# Fitting a minibinder to a GFA family protein

The target, a GFA family protein from Parvibaculum sp., presents a surface where aromatic rings, methionines and prolines lie among polar and charged groups. A binder must cover the greasy parts without stranding polar atoms away from water or a hydrogen-bonding partner.

Target sequence: MTVPFSGGCQCGAVRYEVSAEPLAVFLCHCRACQYESAGGPSVVVMVPEPAFKMTGTPKGHTVIADSGTPTTRCFCGECGTPLFGKPSGDFPFVMLRAGSMDDASWLKPHSTIWVSSAQPWAAISDDIPRFEGNPVM

Starting binder, 89 residues: GMKIKAKLRQGKDDDGNIYVIATLYIDDDDKKYKAKVKAYVKKNPKTAYLKYVKYDELNEEIEEFAKRMAFMAAFFFFQENGIKFVKFQ

Structure prediction before any mutation:
Amino acid sequence: MTVPFSGGCQCGAVRYEVSAEPLAVFLCHCRACQYESAGGPSVVVMVPEPAFKMTGTPKGHTVIADSGTPTTRCFCGECGTPLFGKPSGDFPFVMLRAGSMDDASWLKPHSTIWVSSAQPWAAISDDIPRFEGNPVM
Amino acid sequence: GMKIKAKLRQGKDDDGNIYVIATLYIDDDDKKYKAKVKAYVKKNPKTAYLKYVKYDELNEEIEEFAKRMAFMAAFFFFQENGIKFVKFQ
């Protein structure tokens, strides 16, 4: 695992660098994530916003997540690459999409959420915890 | 092989501070272990502060796994409970 790490869109118009280790790494099978990923889960990498630096300007689109919470997904307007999500409110997190990382091979997802909406053909590991929806208490 | 399951719960202490606990159930063939990791937030002003507080001694790999679980749980707890301002501590 290497810090800093970098990523961006396929065309290069949007680039980022992160100077801290991820706070969380999880897979999400909610329907919004399926629309974004075109069938698979999103692999979400939560990082501290103060450690996130970006060049270029992505476009944003706000959806109502299955939980009822507004979530803005950001993507490259030139090539369509999904880049990250921003939660509603003043949260100091950026929710990267692992597919935009230059090297995501070192990521170790720790949980899978929203398995209740996972497609029947999706492979879901038994080695890490599963949650039917959001990790509720 | 080793399998890990987690349960997440929330609580309040006597001062009204909110905490999230990840309880890990580690099943290593014929032995079972339990470990807990706590993340917590002050409520006044209504601003969450993420702080990791270890309950039990864990090896480094399991501790890192548990920290990430606690941060994920705290994030979703904050969203579900209308907390809009979060700072690191």
């Amino acid at each position: 695992m290497t810090v800093p790490f970098s990523g961006g869109c396929q065309c290069g118009a949007v680039r980022y660098e992160v100077s801290a280790e991820p706070l969380a790494v999880f897979l999400c099978h909610c329907r919004a994530c399926q629309y974004e990923s075109a069938g698979g889960p999103s692999v979400v990498v939560m990082v501290p916003e103060p450690a996130f630096k970006m060049t270029g300007t992505p476009k944003g689109h706000t959806v109502i997540a299955d939980s009822g919470t507004p979530t803005t997904r950001c993507f490259c307007g030139e090539c369509g690459t999904p880049l990250f999500g921003k939660p509603s409110g003043d949260f100091p997190f950026v929710m990267l999409r692992a597919g935009s990382m230059d090297d995501a091979s070192w990521l170790k997802p720790h949980s899978t959420i929203w398995v209740s909406s996972a497609q029947p053909w999706a492979a879901i590991s038994d080695d890490i915890p599963r949650f039917e929806g959001n990790p509720v208490m | 092989g080793m399998k890990i399951k987690a349960k997440l719960r929330q609580g309040k202490d006597d001062d009204g501070n909110i905490y999230v606990i990840a309880t890990l159930y580690i099943d290593d063939d014929d032995k079972k272990y339990k470990a807990k990791v706590k993340a917590y937030v002050k409520k006044n002003p209504k601003t969450a502060y993420l702080k990791y507080v270890k309950y039990d001694e864990l090896n480094e790999e399991i501790e890192e796994f548990a920290k990430r679980m606690a941060f994920m749980a705290a994030f979703f707890f904050f969203q579900e409970n209308g907390i809009k301002f979060v700072k690191f501590q």

All structures and shifts in binding described here come from computation, not experiment. Each variant is compared with the parent sequence, the best design so far, and substitutions are always in the binder.

(1) Arg9 to Asn, Met69 to Ala and Lys87 to Glu sharply decrease predicted affinity. In the parent, helical Met69 rests against the target's His110, Pro129 and Phe131, while Arg9 meets target Met137. Alanine may leave a hollow, but the variant has no reliable modelled pose to confirm this.

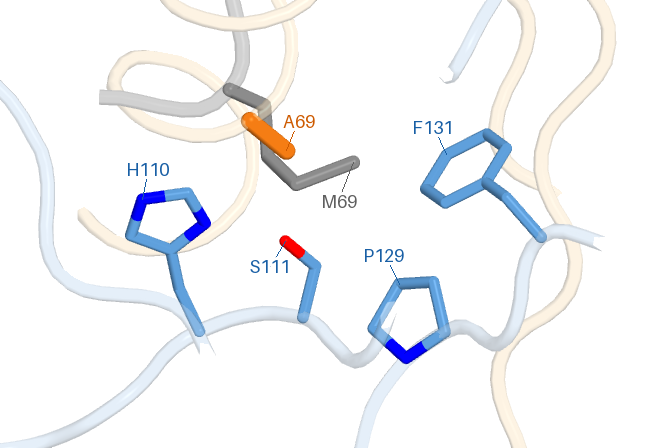
Met69 to Ala, with the old side chain gray, the new one orange, and target His110, Pro129 and Phe131 blue. Throughout, dashed lines are the polar contacts of just the one model drawn; the description keeps to bonds found in a majority of the models.

(2) Ala6 to Glu with Met72 to Gln is predicted to destabilize the complex. Gln72, on the helix, keeps target Phe26 and Pro135 and hydrogen-bonds to Ser111, but loses His110. On the binder's first strand, position 6 leaves target Pro129 and Leu8 leaves target Phe131. The new bond apparently cannot repay the lost packing.

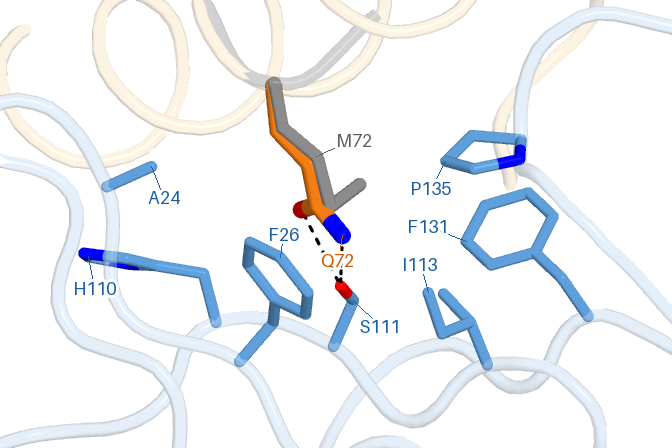
Met72 to Gln beside target Phe26, His110, Ser111 and Pro135.

(3) For Lys3 to Ala, Phe65 to Asn and Met72 to Thr, the predicted effect is strongly negative. Lys3 can no longer form its salt bridge with target Asp127, and the hydrophobic side chains at 65 and 72, formerly against target His110, become small and polar. Where they would settle is uncertain.

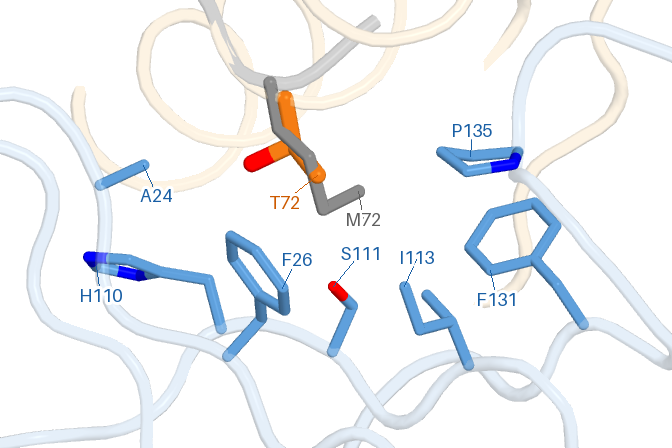
Met72 to Thr near target Phe26, His110 and Pro135.

(4) With Arg68 to Leu, Phe76 to His and Lys84 to Asn, predicted affinity decreases steeply, and no dependable pose emerges. Leucine cannot reproduce Arg68's salt bridge to target Glu21. Histidine may also be too polar for Phe76's place against target Phe26, Ile113 and Pro135.

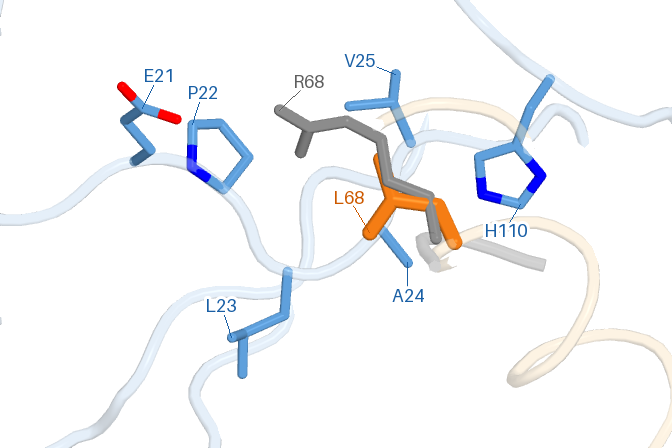
Arg68 to Leu, overlaid on the parent's pose, near target Glu21, Leu23 and His110.

(5) Leu50 to Glu plus Phe65 to Tyr is predicted to destabilize the complex greatly. The parent's Leu50 lies against target Phe93, a poor partner for a carboxylate, and Phe65 against target His110, where a hydroxyl might not fit. Without a trustworthy structure, either explanation remains possible.

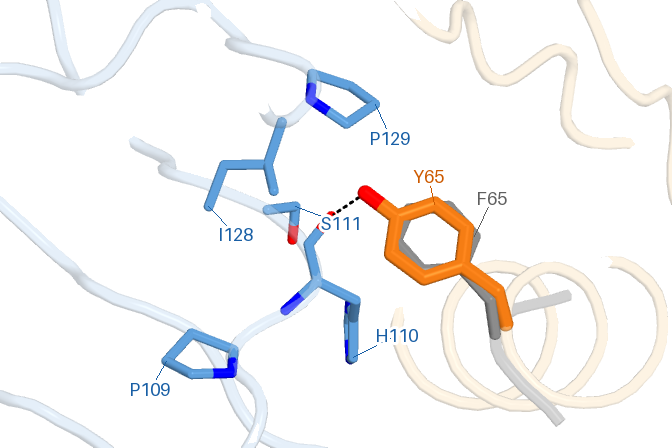
Phe65 to Tyr beside target Pro109, His110 and Ile128.

(6) Met72 to Tyr and Lys87 to Tyr have a large negative predicted effect, leaving the binder's placement unresolved. Lys87 only grazes target Pro92, whereas Met72 nestles among target Phe26, His110, Ser111 and Pro135. A rigid ring may not fit where flexible methionine does.

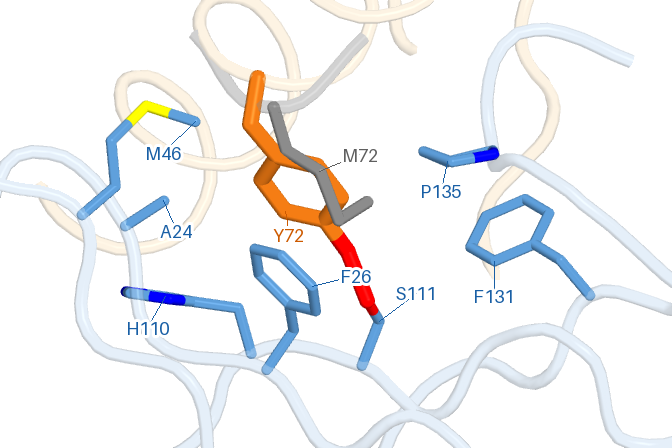
Met72 to Tyr among target Phe26, Met46, His110 and Pro135.

(7) Ile4 to Ala, Arg68 to Pro and Val86 to Leu leave predicted affinity essentially unchanged. Pro68 retains target Ala24 and His110 but lacks arginine's polar bonds, and Leu86 loses steady contact with the target. Ala4 gains a backbone hydrogen bond to target Arg130 and packing against Phe131, which may compensate. The parent sequence is still the starting design.

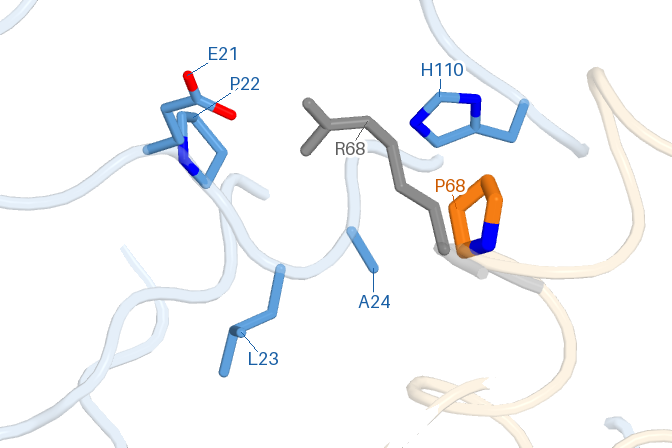
Arg68 to Pro near target Glu21, Ala24 and His110.

(8) After Phe71 to Pro and Val86 to Ile, predicted affinity decreases greatly, with no convincing bound arrangement. Phe71 only brushes the target, so proline may act by disrupting the middle of the helix. Isoleucine could also crowd Val86's site along the target's Asp90 to Phe93 segment.

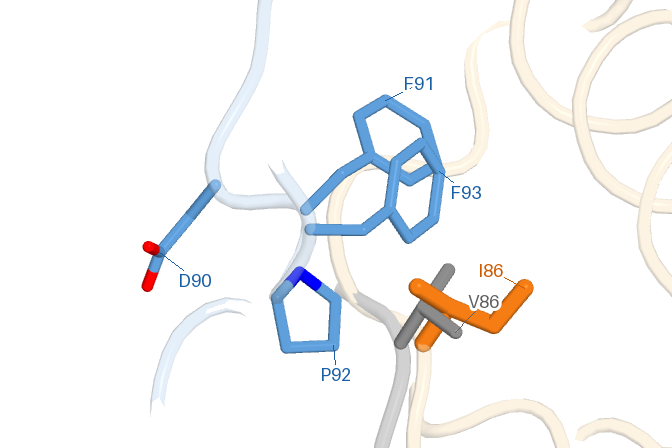
Val86 to Ile alongside target Asp90, Phe91, Pro92 and Phe93.

(9) Phe65 to Trp together with Met69 to Asn is predicted to destabilize the complex severely. Both original residues touch target His110 from adjacent helical turns. Enlarging one while making the other shorter and polar plausibly spoils the fit, though the new contacts cannot be assigned.

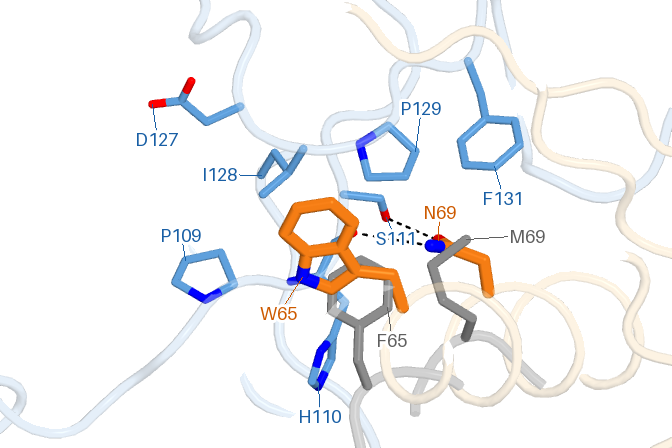
Phe65 to Trp and Met69 to Asn near target His110, Pro129 and Phe131.

(10) The predicted effect of Met72 to Tyr with Phe85 to Leu is strongly negative, and the pose is again uncertain. Phe85 normally leans on target Asp90. The tyrosine shared with variant 6 suggests crowding at position 72, although neither variant isolates it.

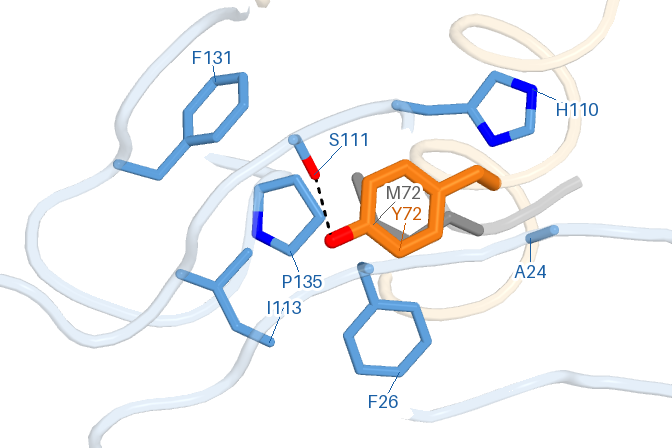
Met72 to Tyr beside target Phe26, Ser111, Ile113 and Pro135.

(11) Phe71 to Glu, Phe76 to His and Phe88 to Ile bring a large decrease in predicted affinity. In the parent, Phe76 covers target Phe26 and Ile113, and Phe88 spans target Leu23, Pro48, Pro92 and Phe93. The variant cannot be placed reliably, but smaller or more polar side chains probably cover these patches poorly.

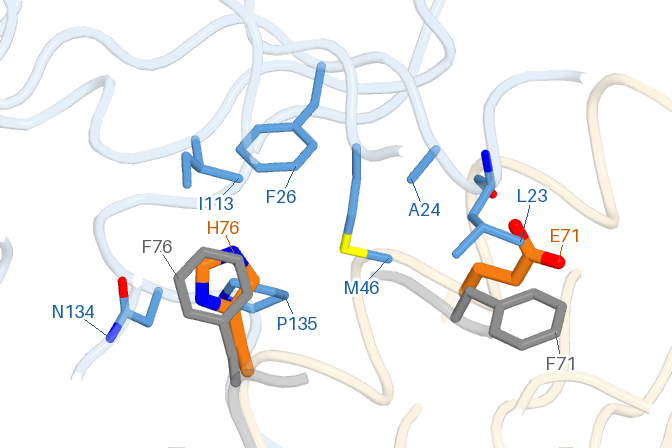
Phe71 to Glu and Phe76 to His, overlaid on the parent's pose, near target Leu23, Phe26 and Ile113.

(12) Arg68 to Ala, Phe75 to Tyr and Phe85 to Lys increase predicted affinity. Tyr75, on the helix, preserves contact with target Met46, Pro87, Phe93 and Met95 and adds Phe91. Ala68 gives up the salt bridge but stays against target Ala24 and His110, while Lys85 still meets target Asp90. Binder Glu64 also no longer sits close to the like-charged target Glu21. Broader aromatic packing and reduced repulsion may both contribute, and all three substitutions enter the parent sequence.

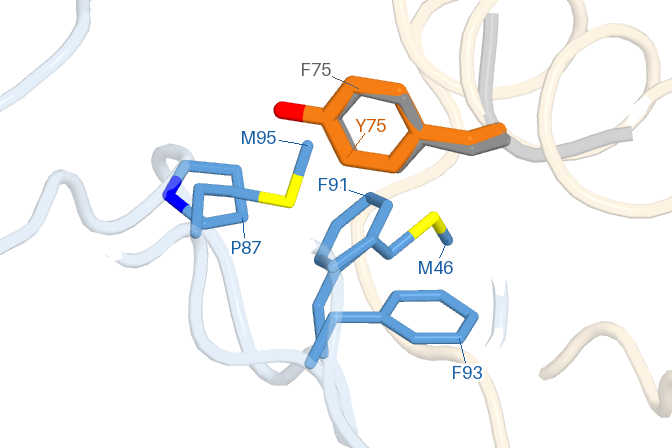
Phe75 to Tyr among target Met46, Pro87, Phe91, Phe93 and Met95.

(13) Ile26 to Val with Gln79 to Arg is predicted to stabilize the complex. Arg79, near the helix's end, retains target Thr69 and Phe91, reaches Pro87, and hydrogen-bonds to Thr71 and the Pro70 backbone. Its length and hydrogen-bond donors are the likelier explanation, since position 26 has no lasting target contact before or after. Both substitutions are carried forward.

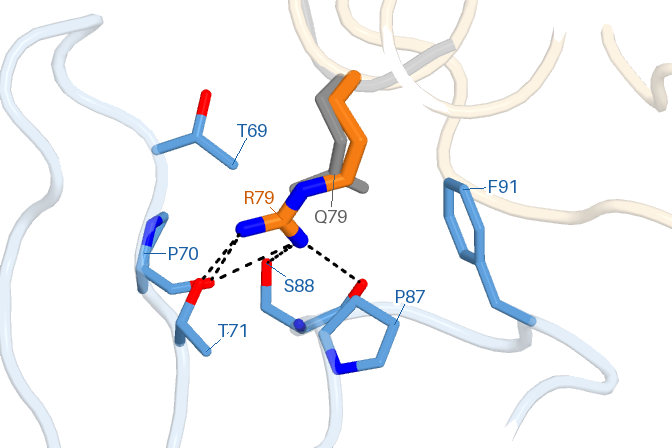
Gln79 to Arg near target Thr69, Pro70, Thr71 and Phe91.

(14) With Met2 to Lys, Glu80 to Asp and Val86 to Phe, predicted affinity decreases sharply. Asp80 trades a hydrogen bond to target Asn134 for bonds to Ser67 and Thr69. Phe86 reaches target Phe93 but loses Phe91 and the backbone bond to Asp90, while binder Phe78 and Lys85 also lose their hold on that loop. The bulky ring may push it away.

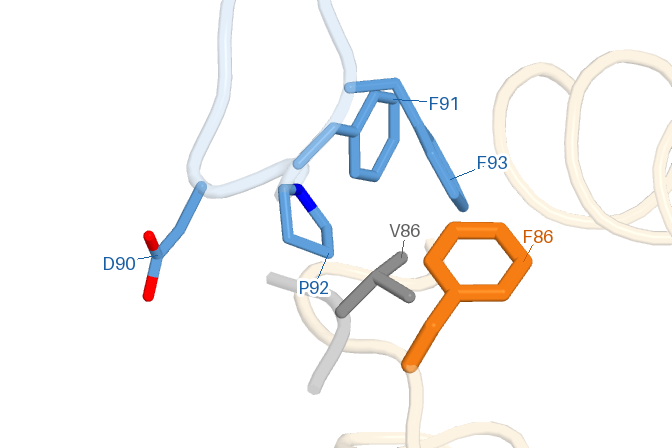
Val86 to Phe alongside target Asp90, Phe91, Pro92 and Phe93.

(15) Met2 to Lys, Lys5 to Thr and Ala66 to Phe have a negative predicted effect. Positions 2 and 5 skim the target before and after, and 66 makes no persistent contact. Binder Lys3 loses target Asp127 while binder Met69 gains target His110 and Ser111, so the contacts offer no clear explanation.

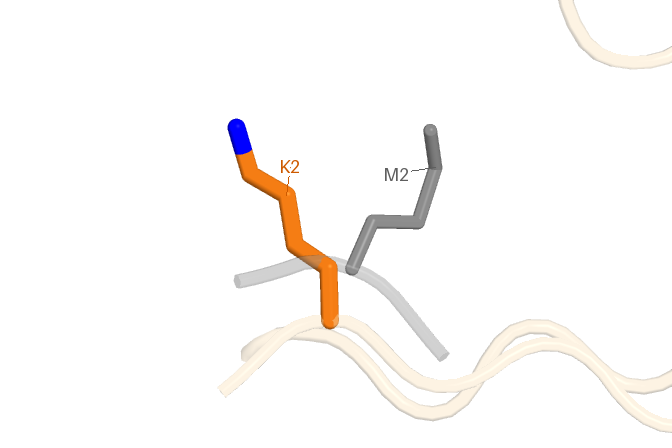
Met2 to Lys, with no target residue near enough to draw.

(16) Leu50 to Ala, Phe71 to Val and Tyr75 to Phe are predicted to destabilize the complex substantially. Ala50 no longer reaches target Phe93, and Val71 contacts target Met46 instead of Leu23. Phe75 keeps all of tyrosine's partners, so suspicion falls on the shortened side chains at 50 and 71, though the hydroxyl may matter too.

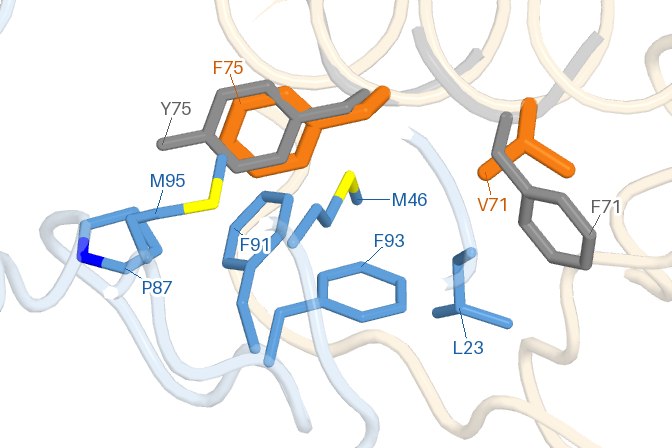
Phe71 to Val and Tyr75 to Phe near target Leu23, Met46, Phe91 and Phe93.

The best design is variant 13, with predicted affinity far above that of the start. It carries Ile26 to Val, Arg68 to Ala, Phe75 to Tyr, Gln79 to Arg and Phe85 to Lys.

Final binder: GMKIKAKLRQGKDDDGNIYVIATLYVDDDDKKYKAKVKAYVKKNPKTAYLKYVKYDELNEEIEEFAKAMAFMAAYFFFRENGIKKVKFQ

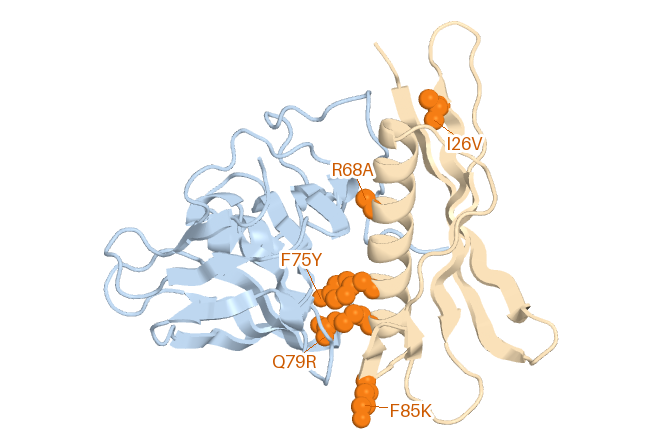
The final complex, with the target pale blue, the binder pale orange and the substituted side chains as orange spheres.

Against this target, the predictions favor a helix with a broad hydrophobic face. Binder Phe65 and Met69 cover the region around target His110 and Pro129, flexible Met72 and aromatic Phe76 meet target Phe26 and Pro135, and an aromatic ring at 75 lies against target Met46 and Phe93. Alanine suffices at binder position 68, where the salt bridge appears dispensable, while a long hydrogen-bond donor seems to suit 79. Beside the helix, binder Leu50, Val86 and Phe88 cover the target's Phe91 to Phe93 stretch, with compact Val86 bonding through its backbone to target Asp90.

Because the substitutions come in groups, each individual preference is an inference. Taken together, the predictions argue against polar residues or a bulky ring at 72, smaller or more polar side chains at 50, 69, 71 and 76, and extra bulk at 86.